The target was phosphoribosylglycinamide formyltransferase 1 from Hypocreomycetidae, an enzyme of purine biosynthesis, and the sequence used may represent just one domain. Its binding site consisted of a beta strand and the loops and helices around it.

Target sequence: MHMQLLERKKQASLGNGQEKPDLIVLAGWMHVFSTSFLEPLEKAGVKIINLHPALPGEFDGARAIERAFEELKAGRIKRTGIMAHYVIDEVDRGEPIITQEIEWNGEELEDLEKKIHSYEHGLIVRATAIVAKAIVDKRDI

Starting design, a 77-residue minibinder: MSSFVLPVYPPKLTKKQARELLKKIRKAKNDKEKQEVMHKFLKENFPDIAKRIEGLNEEFKKILYNMFEDQTKLVLQ

Computed backbone of the complex, before any changes:
């Protein structure tokens, strides 16, 4: 197989309704992914990662930042975080790729949300690069 | 060597938009009609998202529309 052909197909695939991503990056989705949803992606060789605004095992599901804020205010935790993870059929329970702890310095909820969101772009870019490199390296075996 | 990466963000629906969309989805007789209803809604209200979906093959479009339907239901909970 010619590497130039693959590059030409990439260049020629603009907007024709035939595109197949290697990696889907989700941000802000609170979807429970069923087997019927995930199985076609696995068969197609498509990886899915998701950004969740909490550390692994913490505040799974909706309103994670708000729920973390309630725990911080109560003194039950001292920090929160964000992570990028692989998607499986349990919400926010897929294998972590990158985590980032985020300290709470007494900010109110709105400012905590802004701080957490400020880390998201950098985390998504790094997680995407890790997974994309892994996809490419596996093809070269 | 490069990868094709597709970033997807959920549209931020109002409760009014979600109720209106779900009423139309309920009237659809099959998955194809549901996708057409949802795609028209995205073209009218979130055209940047609609453009990103239009280039994908039908398997991935179906996946993303199922996610959109589920996210729409969550807006009303």

All structures and binding effects described here were computed with a model, and none was measured.

At the start, binder strand F4 to Y9 lay along target strand L23 to A27, held by backbone hydrogen bonds. The binder loop containing G55 and N57 paired with target G17 to E19. A binder helix set F60, I63 and M67 against a largely nonpolar target surface that included P21, W29, F37 and L41. Each trial changed the best design so far, the incumbent, and was compared with it.

Trial 1 made the binder replacements V8L/Q71H. V8 had paired with the target strand and touched target L26 and W29, while Q71 had touched W29 and hydrogen-bonded to the target's M30 backbone. Under V8L/Q71H, predicted affinity went up, and the pair was carried forward. L8 kept valine's contacts and added target I24, and H71 rested on target W29 and M30. Fuller packing was a plausible cause, though this trial could not separate the replacements.

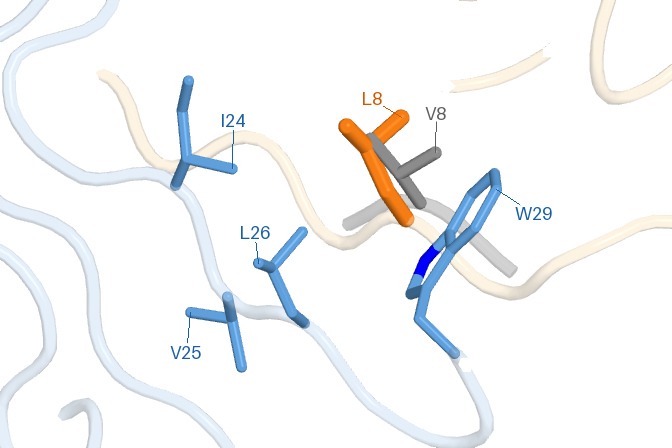
V8L with target I24, V25, L26 and W29; close-ups show the old side chain in gray, the new one in orange and target residues in blue. Dashes in these pictures mark polar contacts in a single prediction; only those that persist from model to model count as bonds in the text.

Trial 2 introduced S3K, at a binder serine that lay against target D22. Under S3K, modelled binding was essentially unaffected, and the incumbent stayed. Although lysine can pair with aspartate, K3 found no lasting partner, perhaps because it was too mobile so near the chain's end.

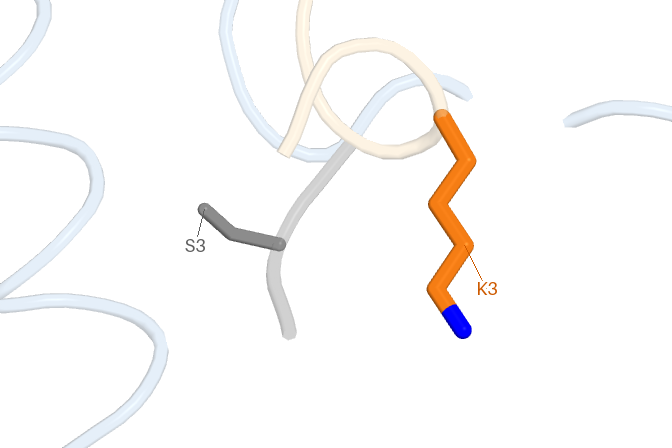
S3K, with the earlier binder superimposed on the new pose and no target residue near enough to draw.

Trial 3 tested F4D in the binder strand, where phenylalanine had covered target E19, K20 and P21. As a result of F4D, predicted affinity decreased. D4 preserved the backbone bonds to target D22 and L23, but gave up the ring's packing and placed a negative charge beside D22. Both effects probably contributed.

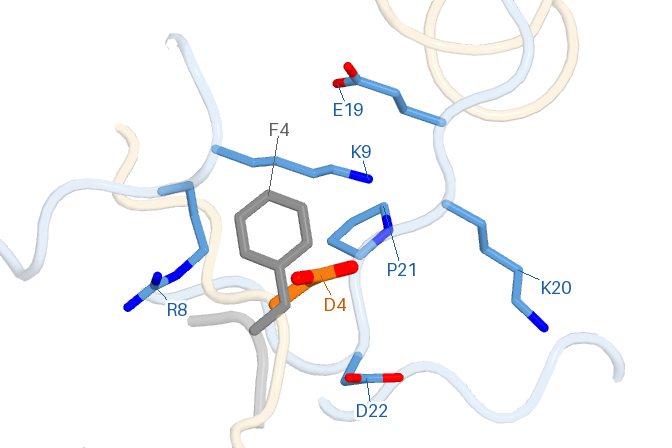
F4D with target R8, K9, E19, K20, P21 and D22.

Trial 4 made L6S. This binder leucine had touched target P21 and I24 while its backbone paired with L23 and V25. With L6S on the binder, predicted binding fell far below the incumbent's. The variant could not be placed reliably on the target. Serine offers the same backbone groups, so the strand pairing likely depended on nonpolar side-chain packing as well.

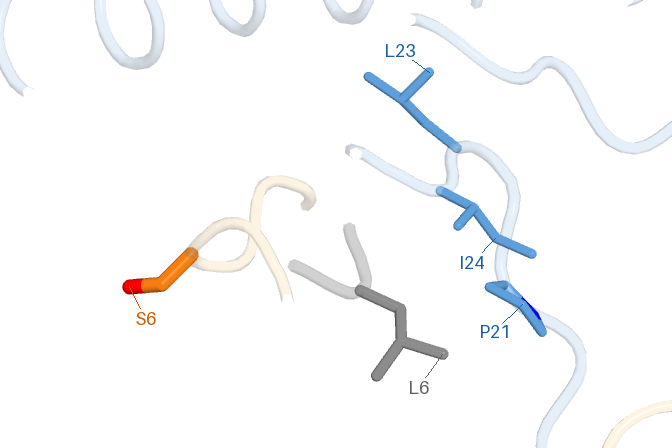
L6S, superimposed on the earlier design's pose, with target P21, L23 and I24.

Trial 5 placed K61I in the binder helix, where lysine had no persistent contact with the target. Under K61I, predicted affinity held about steady, and lysine was retained. I61 reached target L14, as did binder H39, while binder F60 lost target A44. These changes may have offset one another.

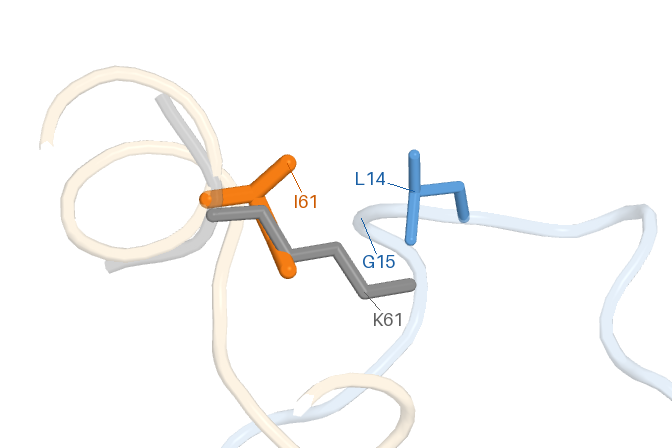
K61I with target L14 and G15.

Trial 6 made N57K in the binder loop. Asparagine had touched target Q18 and paired with the E19 backbone. Under N57K, modelled binding was much better, and the variant became the incumbent. K57 made the same contacts, but binder G55 gained backbone bonds to target Q18 and E19, and binder L56 settled against E19. Lysine may have favored this loop shape or suited the acidic surroundings. However, no salt bridge appeared, and the same G55 bonds had arisen without benefit in trials 2 and 5, so the contacts explained the gain only partly.

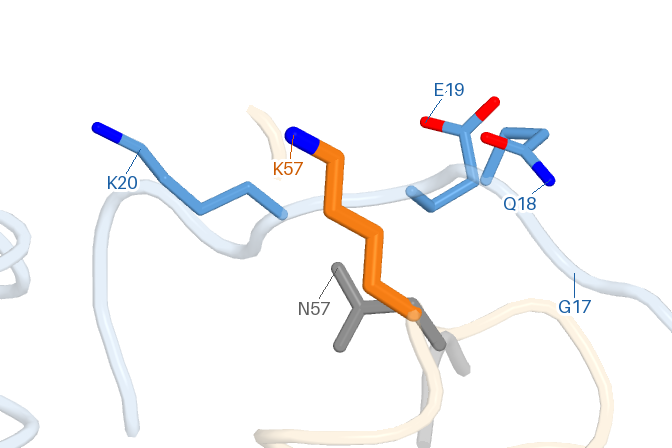
N57K with target G17, Q18, E19 and K20.

Trial 7 combined L64D/Y65F in the binder helix. L64 had only grazed target F37, and Y65 had no regular partner on the target. As a result of L64D/Y65F, predicted affinity decreased sharply. No dependable binding arrangement emerged. A charge beside the nonpolar patch may have disturbed the interface or the binder's own fold, but neither replacement was tested alone.

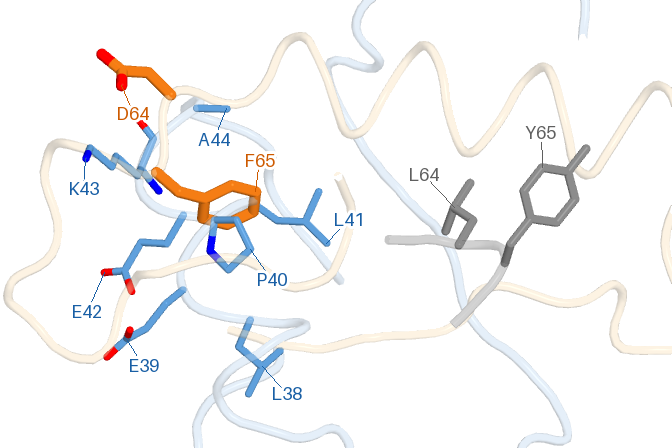
L64D/Y65F, superimposed on the earlier design's pose, with target L38 through A44.

Trial 8 tested P10L just beyond the binder strand, where proline sat against target G28 and W29. With P10L on the binder, computed binding dropped far below the incumbent's. The binder docked differently, with L10 against target D22, A132, I135 and V136 and hydrogen-bonded to D22 and R139. Leucine was possibly too bulky for the original spot.

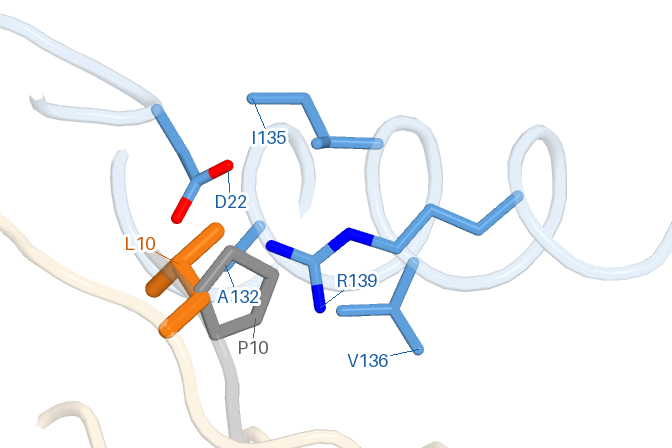
P10L with target D22, A132, I135, V136 and R139, the earlier binder superimposed on the new pose.

Trial 9 introduced G55N, at the binder glycine paired with the backbone of target Q18 and E19. Under G55N, predicted affinity went down steeply. N55 held no lasting contact, and the binder shifted, losing packing against target T128 and F33 and between its F68 and target W29. Glycine permits backbone angles that strain most residues, and this loop may have needed that freedom.

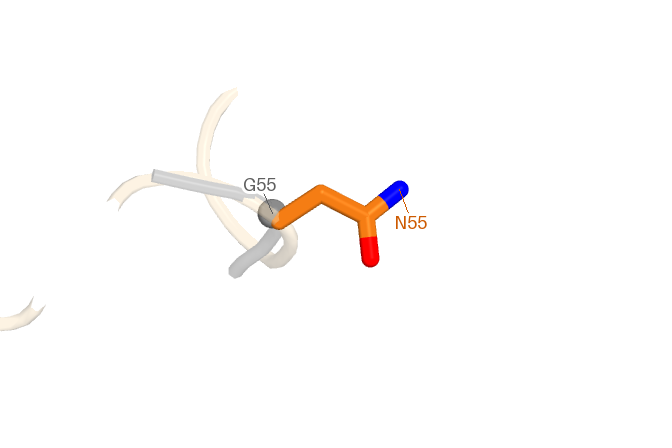
G55N, with the earlier binder superimposed on the new pose and no target residue within drawing range.

Trial 10 made the reversal L8V while retaining binder H71. In the incumbent, L8 touched target I24 and L26. Under L8V, modelled binding was worse. Valine kept the hydrogen bonds to target V25 and W29, but leaned on W29 in place of I24 and L26. This isolated a benefit of leucine, plausibly its longer reach, while the contribution of H71 remained unknown.

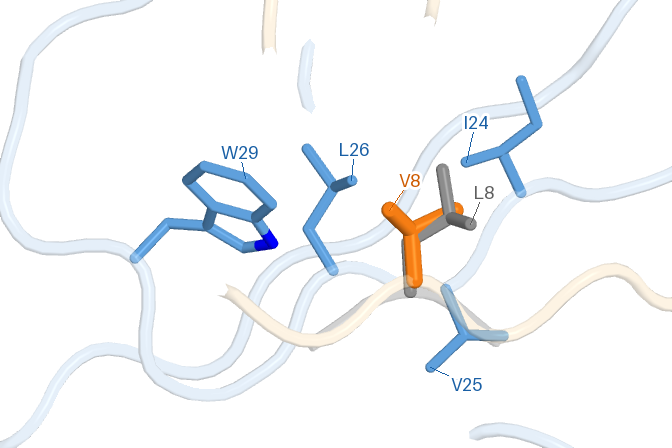
L8V with target I24, V25, L26 and W29.

Trial 11 tested K61N. By this stage, binder K61 formed a hydrogen bond to the backbone of target G15. As a result of K61N, predicted affinity decreased greatly. N61 had no stable target partner, and the binder adopted another pose. Since isoleucine had been tolerated in an earlier design, the lost bond was perhaps only part of the reason, as asparagine also favors helices less and offers less nonpolar surface than either residue.

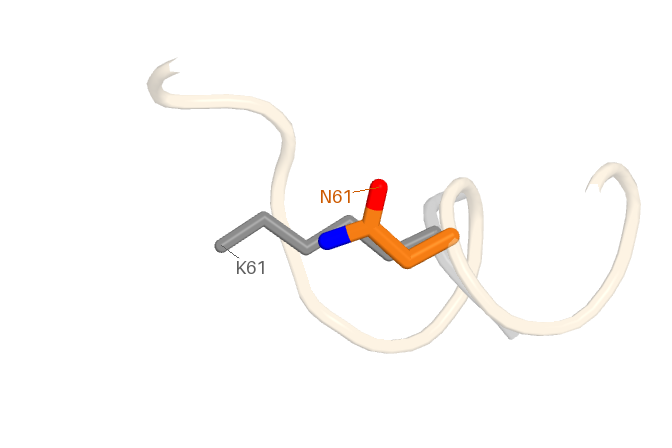
K61N, with the earlier binder superimposed on the new pose and no target residue close enough to show.

Trial 12 made L56W, at the binder leucine resting on target E19. With L56W on the binder, predicted binding was far weaker than the incumbent's. W56 lay against target P21, and binder G55 and K57 both lost their backbone bonds to target E19. The large ring probably pried the loops apart, a cost that new helix contacts with target L26 and M30 did not repay.

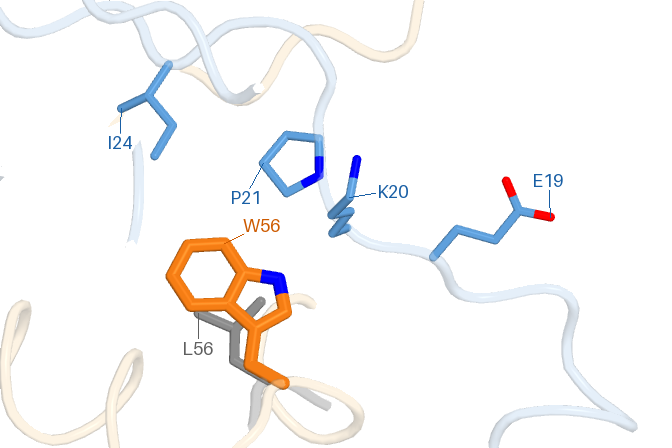
L56W with target E19, K20, P21 and I24, the earlier binder superimposed on the new pose.

Trial 13 combined K57R/F68Y. Binder K57 had engaged target Q18 and E19, and binder F68 had touched target W29. Under K57R/F68Y, predicted affinity went down markedly. The pose shifted, leaving R57 hydrogen-bonded to target H121 and Y68 without a consistent contact. Either arginine's broader tip or tyrosine's added hydroxyl could have been responsible, although both replacements looked conservative.

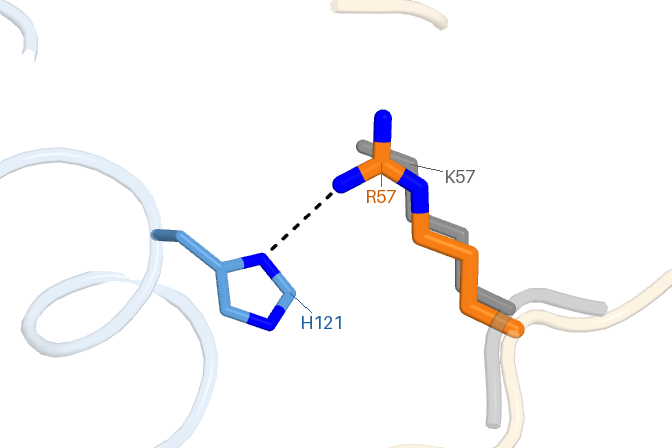
K57R with target H121, the earlier binder superimposed on the new pose.

Trial 14 introduced S2R/M67L. Binder S2 had made a backbone hydrogen bond with target R139, and M67 had nestled among target W29, F33 and F37. Under S2R/M67L, modelled binding was worse. In a different pose, R2 brushed target V25 and A27, while L67 met target A132 and K133. Branched leucine may have fitted the aromatic cluster less well than flexible methionine, but an effect of S2R could not be excluded.

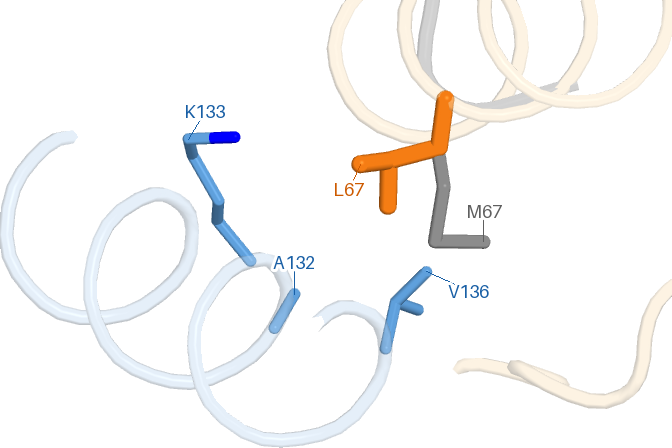
M67L with target A132, K133 and V136, the earlier binder superimposed on the new pose.

Trial 15 tested K57L, at the binder lysine that touched target Q18 and paired with E19. As a result of K57L, predicted affinity decreased. L57 retained both contacts and even added a backbone bond to target G17, so the contacts did not explain the decline. Losing a positive charge near target E19 was one possible cause.

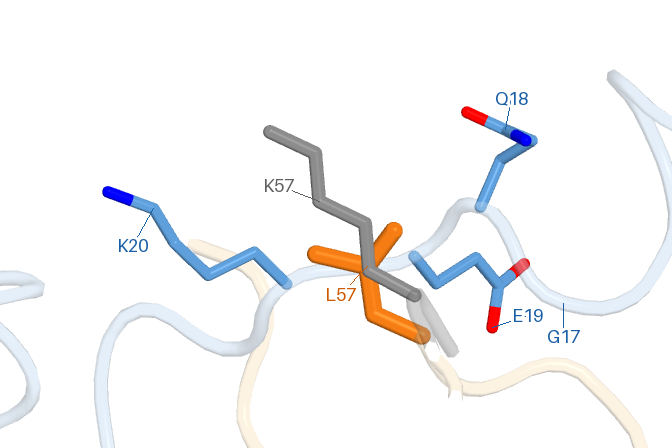
K57L with target G17, Q18, E19 and K20.

Trial 16 made M1F at the binder's first residue, which had only skimmed target V136 and D140. With M1F on the binder, computed binding fell far short of the incumbent's. F1 lay against target R139, and binder L74 lost target H31. These modest changes left the size of the drop unexplained.

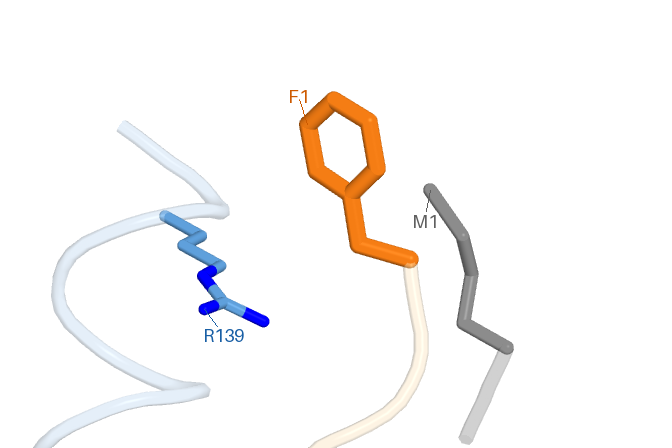
M1F with target R139, the earlier binder superimposed on the new pose.

Trial 17 introduced P10A, at the binder proline against target G28 and W29. Under P10A, predicted affinity went up, and the replacement was kept. A10 preserved that packing and added a backbone bond to target A27. Binder L8 traded target I24 for W29, Y9 reached target I124, and M67 regained target L26, while L74 lost target H31. Alanine has the backbone NH that proline lacks, and it probably extended the strand pairing while being small enough to fit where leucine had not.

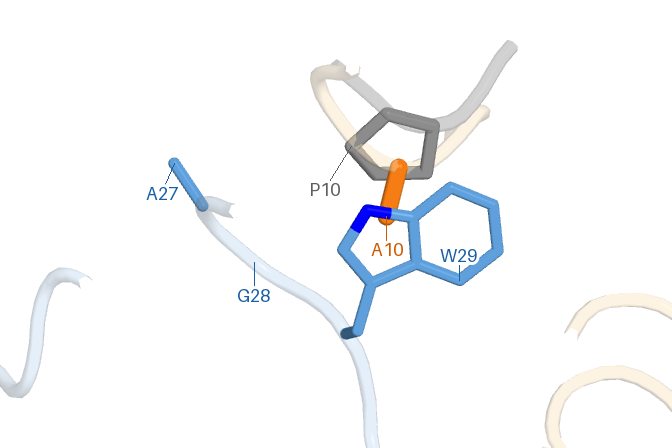
P10A with target A27, G28 and W29.

The best design overall carried V8L/P10A/N57K/Q71H. It was predicted to bind much better than the starting design, and its interface was modelled with confidence.

Final design: MSSFVLPLYAPKLTKKQARELLKKIRKAKNDKEKQEVMHKFLKENFPDIAKRIEGLKEEFKKILYNMFEDHTKLVLQ

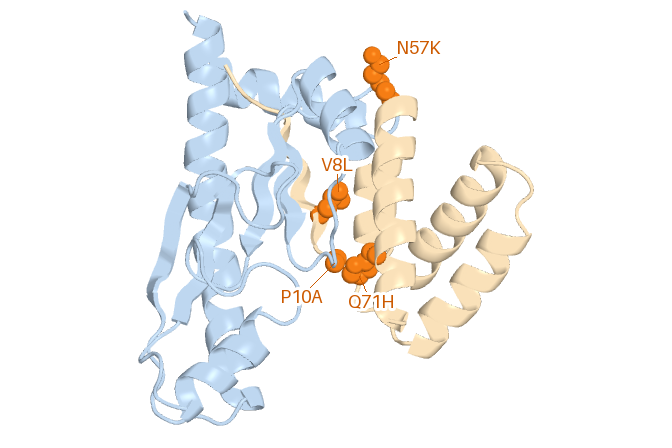
The final complex, with the target in pale blue, the binder in pale orange and the side chains of V8L/P10A/N57K/Q71H as orange spheres.

Taken together, the predictions favored a binder strand paired with target D22 to A27 and backed by nonpolar side chains: an aromatic ring at position 4, leucines at 6 and 8, and a small residue with a free backbone NH at 10. Against target G17 to E19, they favored a binder loop with glycine at 55, leucine over tryptophan at 56, and lysine at 57. Binder F60, I63, M67, F68 and H71 covered the nonpolar surface around target W29, M30, F37 and L41, although none was varied alone.

The single replacements to avoid, by these predictions, were an acid at binder position 4, a small polar residue at 6, added bulk at 10 or 56, asparagine at 55 or 61, and phenylalanine at 1. Extra contacts alone were a poor guide, since the favored designs added theirs while keeping the strand, loop and helix seated together.